Substitutions in a minibinder against an Oceanospirillaceae dehydrogenase

The target is a dehydrogenase from Oceanospirillaceae, or possibly one domain of it: MTDFYTYHLNLMKLAYNNLIKQPPFNDPAISADDAEFLEQFEALTKGFEKNETWAYEEGQLILSRLVRAYPHLVHLVARDLFWLFGGDCLHHMADEELERFAELDEARAEAERKGEPFDYLSERTRRFN

The starting binder: SMSLIEYLEEELEEAKEIYKKFKAFLKRRAGKGMTPEARRRVKLLIKEQGDKIEELRELIEEAKQ

Co-folded model of the target and the binder:
């Protein structure tokens, strides 16, 4: 069973690990702006791991910056993270994607109200397959 | 190449389409138990597009002077 926080935290860690392997982030002469972006992404992961409210607003800004400044790397970030943080990134999602993510959120909330376990990874996989 | 007015008008139409898409999305989810977090995300996007629409309309009016 993989809960909601572990699922998304793992996606954030995976995205970070993939990003640092790509230009411009893998360049020994990395610019200050590019290094700042990586630092922000890493800090976001730590804030989310600690379940801090500010992380949701920062995630939105960081993903928007990714889309504008590093469009060639957007495919390395799972769409789940764009739904999680929202903002500018949402308008690129297909209507069917939006419906499935909304339904997944609603299903999780319903299980929580009933005190029932919710295997987030299994439910996500089933609904997007 | 695209003129300034043509560029601004295309930006305006895109913002209107996004605004309508997410207003419709909220309507489709009405009564289905949409979480507060999801509602906040979508409402923020709608507000940002509404502000952008107003801004673009002003810029287009100025460009036509």

Every structure and binding outcome here is a model's prediction, and none has been measured.

1. What does G33H do in the binder's loop? Prediction: it scores below the starting design, which remains the incumbent. Gly33 only grazes the target's Glu106, and histidine does no more. The contacts do not explain the drop, though the loop may need the backbone freedom of glycine.

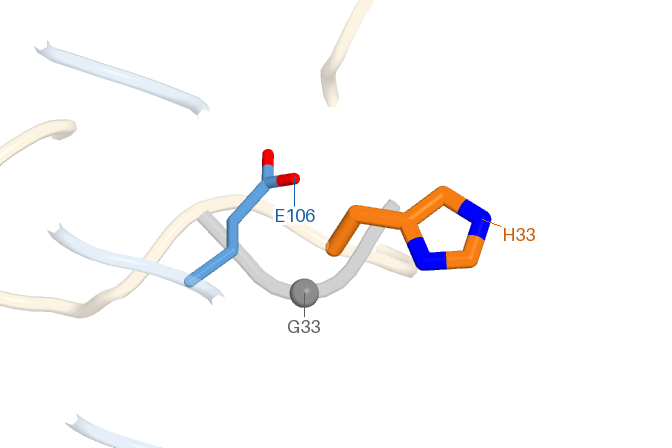
G33H beside target Glu106, with the old side chain gray, the new one orange and target residues blue. Throughout, dashed lines are the polar contacts of just the one model drawn; the discussion ignores those that don't recur across predictions.

2. How does R29K, in the binder's first helix, compare? Prediction: it is harmful, and the incumbent stays. Arg29 forms salt bridges with the target's Glu99, Glu103 and Glu106 and rests against Ala102. The model cannot place the lysine variant reliably. Since the charge is kept, arginine's longer reach and broad guanidinium group may be what suits this acidic helix.

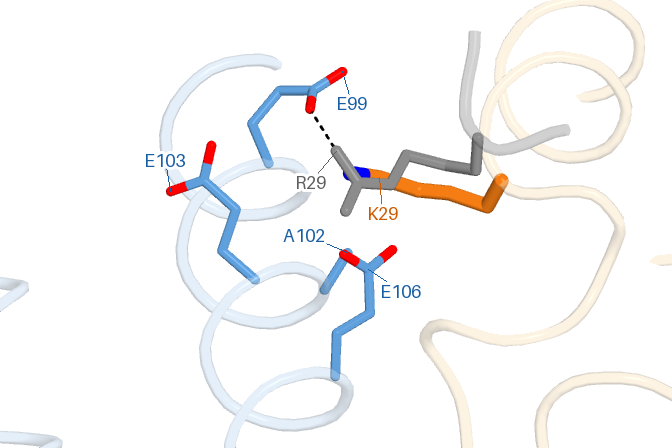
R29K with target Glu99, Ala102, Glu103 and Glu106.

3. What follows from F22N+G33N+R41Q, spanning both binder helices and the loop? Prediction: the effect is strongly negative, and the set is dropped. In the incumbent, Phe22 lies against the target's Leu90, His91 and Leu98, while Gly33 skims Glu106. Arg41 hydrogen-bonds to the backbone of target Trp83 and Leu84 and pairs with Asp105. The variant's position is uncertain. Losing a hydrophobic ring could be costly, but no single substitution can be blamed.

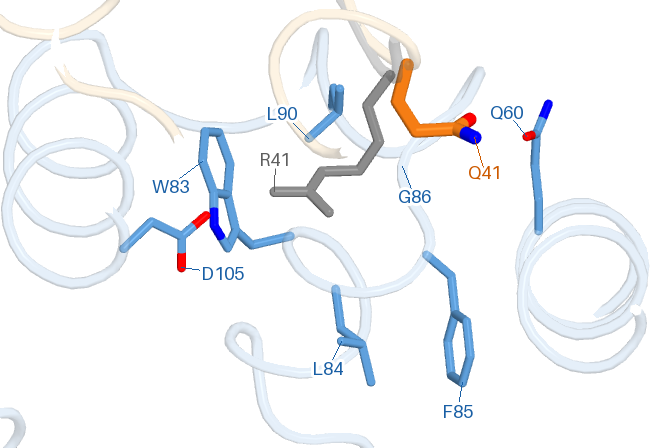
R41Q, from the variant laid onto the earlier design's pose, with target Trp83, Leu84, Gly86 and Asp105.

4. What is the effect of E48N, in the binder's second helix? Prediction: it is helpful, and the variant becomes the incumbent. Glu48 puts a negative charge near the target's Asp88, whereas neutral Asn48 packs against that residue and hydrogen-bonds to it. Trading repulsion for a bond is the likely benefit. Elsewhere, binder Lys32 gains a salt bridge with target Glu99 and binder Thr35 engages Glu106, while Arg29 lets go of Glu103 and Glu106.

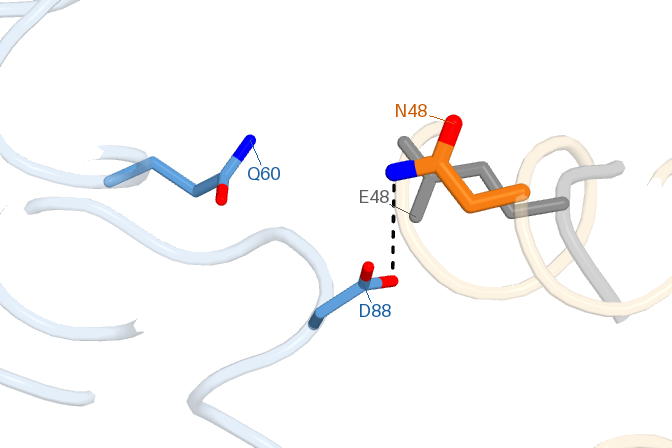
E48N with target Gln60 and Asp88.

5. With Asn48 in place, how does R41Q fare alone? Prediction: it scores above the incumbent and is carried forward. Arg41, in the second helix, lies along the target's Leu84 to Gly87 and forms a salt bridge with Asp105. Gln41 gives up that bridge but stays against Gly86 and hydrogen-bonds to Gln60 and the Gly87 backbone. A shorter, neutral amide seems to fit this target loop better, which suggests that step 3 suffered from its other substitutions, although the background differs.

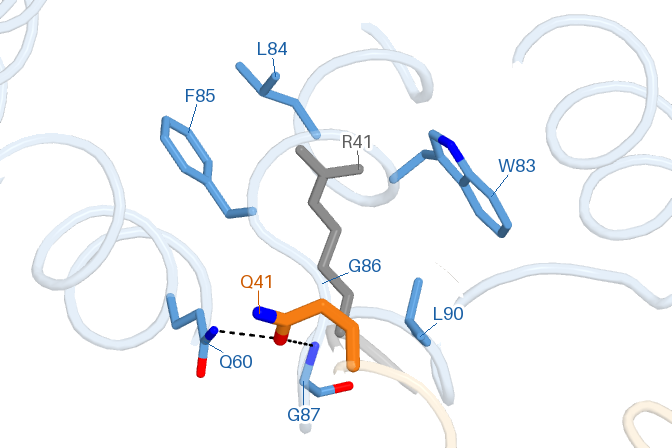
R41Q with target Gln60, Leu84, Phe85, Gly86 and Gly87.

6. What happens with E37W, early in the binder's second helix? Prediction: it is harmless, scoring about level, and is not kept. Glu37 has no lasting contact with the target, while Trp37 packs against the target's Tyr56. Aromatic rings often pair well, but this added contact brings no evident gain.

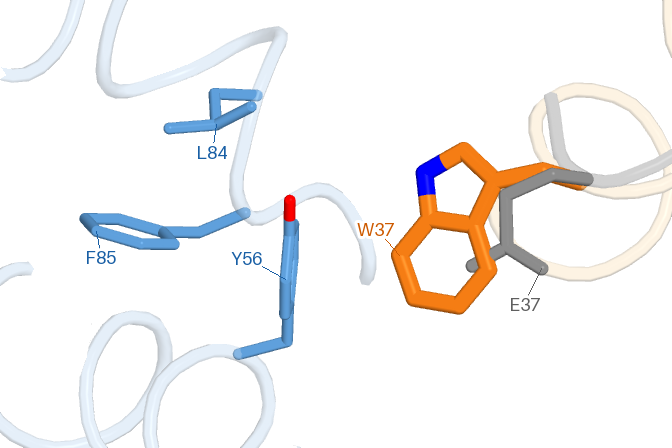
E37W with target Tyr56, Leu84 and Phe85.

7. How does the binder's loop respond to M34N? Prediction: the variant is much less likely to bind, by the model, so Met34 stays. That residue hydrogen-bonds to the target's Glu106 through its backbone, which asparagine could also do, so the contact does not explain the result. The variant has no dependable placement. Perhaps a hydrophobic side chain is needed to hold the loop in shape.

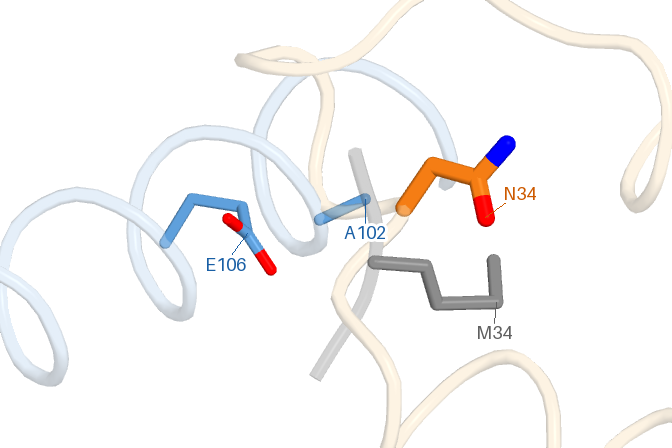
M34N, laid onto the earlier design's pose, with target Ala102 and Glu106.

8. What does Q41H do at the target's glycine loop? Prediction: the effect is negative, and Gln41 is retained. His41 still touches target Gly86 but lacks glutamine's hydrogen bonds to Gln60 and the Gly87 backbone. The rigid ring probably cannot position its polar atoms as the flexible amide does. Binder residues 34 and 35 also lose their backbone bonds to target Glu106, though some contacts form elsewhere.

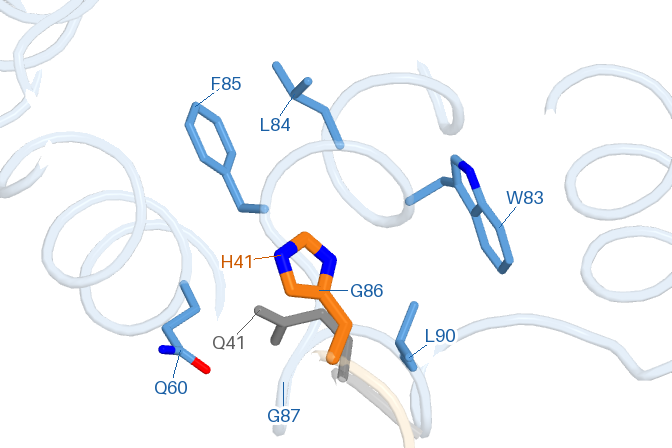
Q41H with target Gln60, Gly86 and Gly87.

9. How does Y19K+A38L+L45A compare? Prediction: it scores far below the incumbent and is discarded. Binder position 19, in the first helix, has no stable target contact with either residue. In the second helix, Leu38 keeps alanine's contact with target Trp83 and adds Ala102. Leu45 covers target Gly87, Asp88, Leu90 and His91, whereas Ala45 only brushes Gly87. That lost packing is a plausible cause, but crowding at 38 or an effect of Lys19 on the fold could contribute.

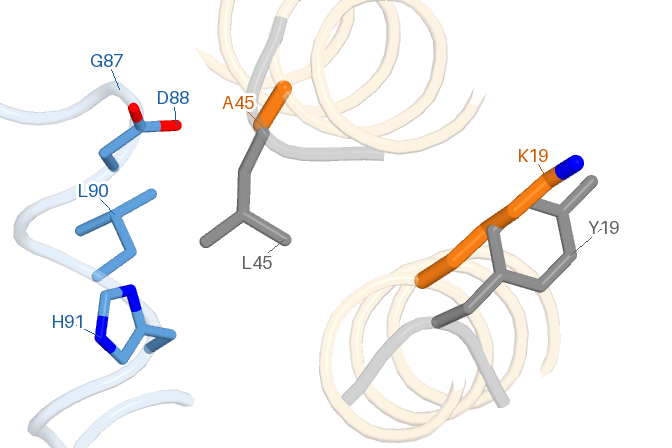
L45A and Y19K with target Gly87, Asp88, Leu90 and His91.

10. What comes of R29N? Prediction: it is very harmful, and Arg29 remains. In the incumbent, this arginine pairs with the target's Glu99 and lies against Ala102. Asparagine is short and uncharged, and the model finds no convincing arrangement for the variant. Together with the lysine in step 2, this suggests that both charge and shape matter here.

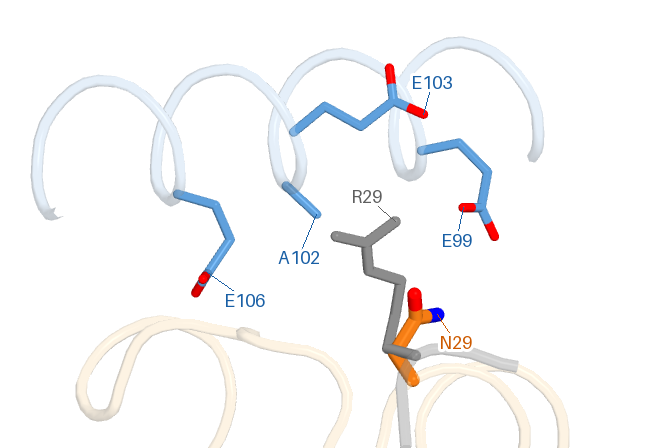
R29N, laid onto the earlier design's pose, with target Glu99, Ala102, Glu103 and Glu106.

11. What is the outcome of M34A+A38E+L44N, in the binder's loop and second helix? Prediction: the effect is strongly negative, leaving the incumbent unchanged. Beforehand, Met34 makes its backbone bond to target Glu106, Ala38 sits against Trp83, and Leu44 lightly touches Gln60 and Gly87. The variant cannot be positioned with confidence. Glu38 would bring an acid near the target's Trp83 and Asp105, and the other substitutions remove hydrophobic bulk, but their effects cannot be separated.

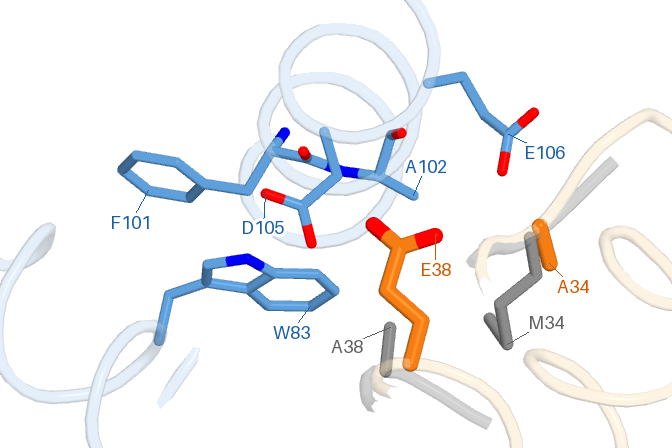
A38E and M34A, laid onto the earlier design's pose, with target Trp83, Ala102, Asp105 and Glu106.

12. What does G33A do to the loop? Prediction: it scores far below the incumbent, so glycine stays. Both residues merely skim the target's Glu106, but neighboring contacts rearrange. Binder Arg29 loses target Glu99 and Ala102, and Phe25 leaves Trp83, while new contacts such as Arg28 with target Asp95 appear. With both alanine and histidine disfavored, the loop probably takes a turn that suits glycine best.

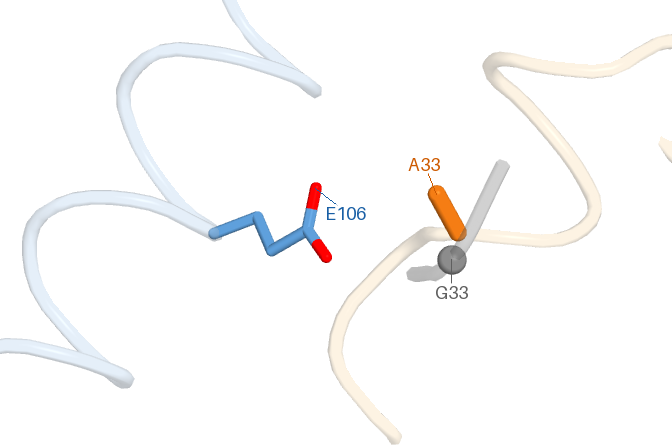
G33A beside target Glu106.

13. How does L45I fare in the second helix? Prediction: the effect is neutral, and Leu45 is kept. Isoleucine covers the same target residues, Gly87, Asp88, Leu90 and His91, and binder Leu44 picks up a contact with Gly87. The site seems to accept either branching pattern when hydrophobic bulk is preserved.

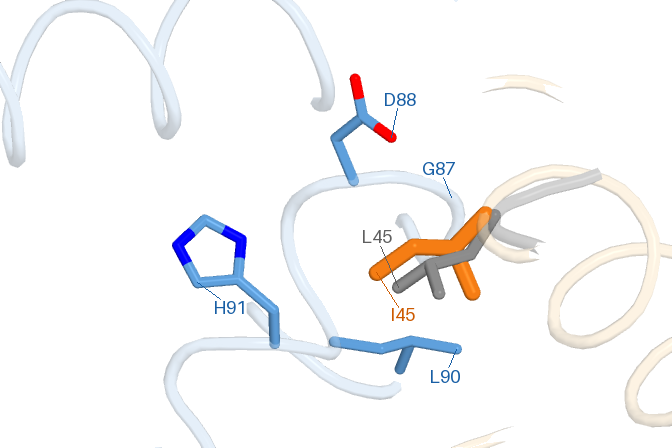
L45I with target Gly87, Asp88, Leu90 and His91.

14. What follows from K21R+M34I+E37W? Prediction: the variant is more likely to bind, by the model, and becomes the incumbent. In the first helix, Arg21 keeps lysine's salt bridge with target Asp95 and its bond to the Met93 backbone, and adds a bond to the His91 backbone, as suits a group with several hydrogen-bond donors. Ile34 keeps the loop hydrophobic and bonded to target Glu106, Trp37 meets Tyr56, and binder Thr35 gains a hydrogen bond to Asp105. Since E37W alone is neutral, the gain probably comes from the other substitutions or from the combination.

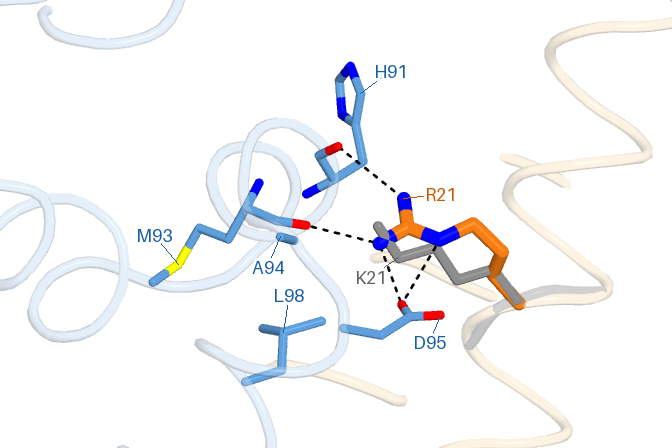
K21R with target His91, Met93 and Asp95.

15. What does R28S do in the first helix? Prediction: it is harmful and is not adopted. Arg28 forms a salt bridge with the target's Glu99, while Ser28 makes no persistent contact. Binder Phe25 and Arg29 also lose Glu99, despite new contacts by Ala30, Ile34 and Trp37. Arg28 may therefore help hold its neighbors against the acidic helix.

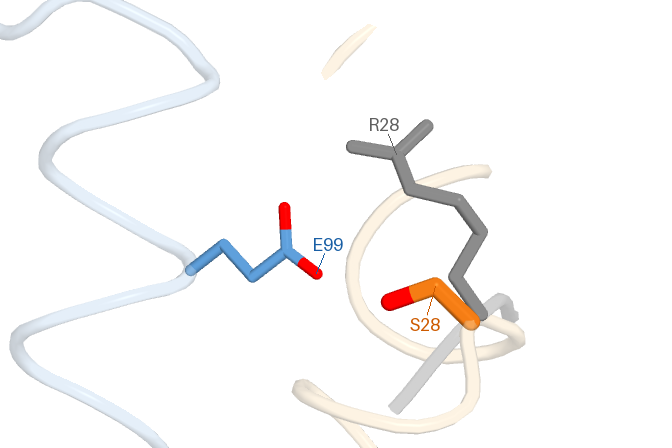
R28S with target Glu99.

16. How does I18A+R21Q+Q41H compare? Prediction: it scores far below the incumbent, which stands. In the incumbent, Ile18 packs against target His91, Arg21 ties into Asp95 and the nearby backbone, and Gln41 bonds to Gln60 and Gly87. The variant has no reliable placement. Q41H is unfavorable alone in step 8, and the lost bulk at 18 and charge at 21 may add to that, though neither is tested separately.

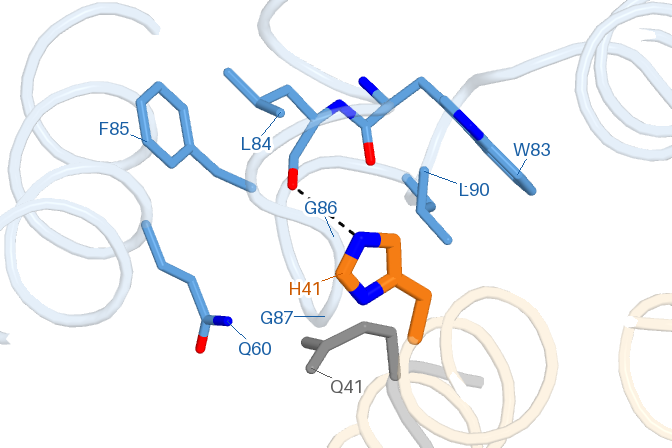
Q41H with target Gln60, Gly86 and Gly87.

The best design overall comes from step 14. It carries K21R+M34I+E37W+R41Q+E48N and scores far above the start, with a confidently modelled interface.

Its sequence: SMSLIEYLEEELEEAKEIYKRFKAFLKRRAGKGITPWARRQVKLLIKNQGDKIEELRELIEEAKQ

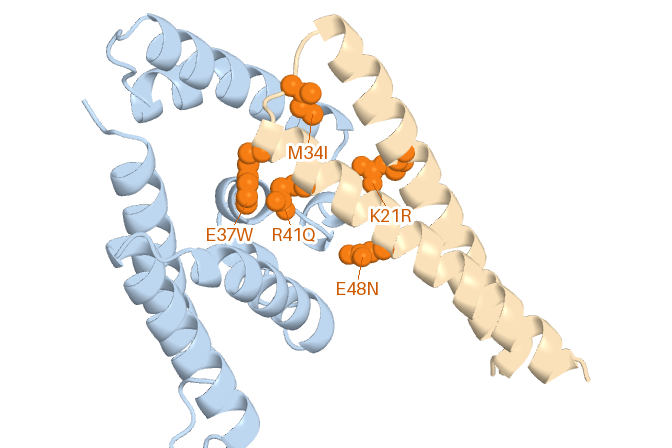
The final complex, with the target pale blue, the binder pale orange and the side chains that differ from the start as orange spheres.

Against this target, the predictions favor positive charge along the binder's first helix: Arg28 and Arg29, joined by Lys32, at the target's Glu99, and Arg21 at Asp95. Beside these lies a hydrophobic face, with binder Ile18, Phe22, Phe25 and leucine or isoleucine at 45 covering the target's Leu90, His91 and Leu98. Support for the individual roles of 18, 21, 22 and 25 is indirect.

On the second helix, the predictions favor neutral amides, with Gln41 at the target's Gln60 and Gly87, and Asn48 at Asp88. Small Ala38 fits against target Trp83, while Trp37 at Tyr56 appears optional. The binder's loop does best with glycine at 33 and methionine or isoleucine at 34, with Thr35 meeting target Asp105 and Glu106. The changes to avoid, by the model, are an acid facing Asp88, shorter replacements for Arg28 or Arg29, histidine at 41, asparagine at 34 and a side chain at 33.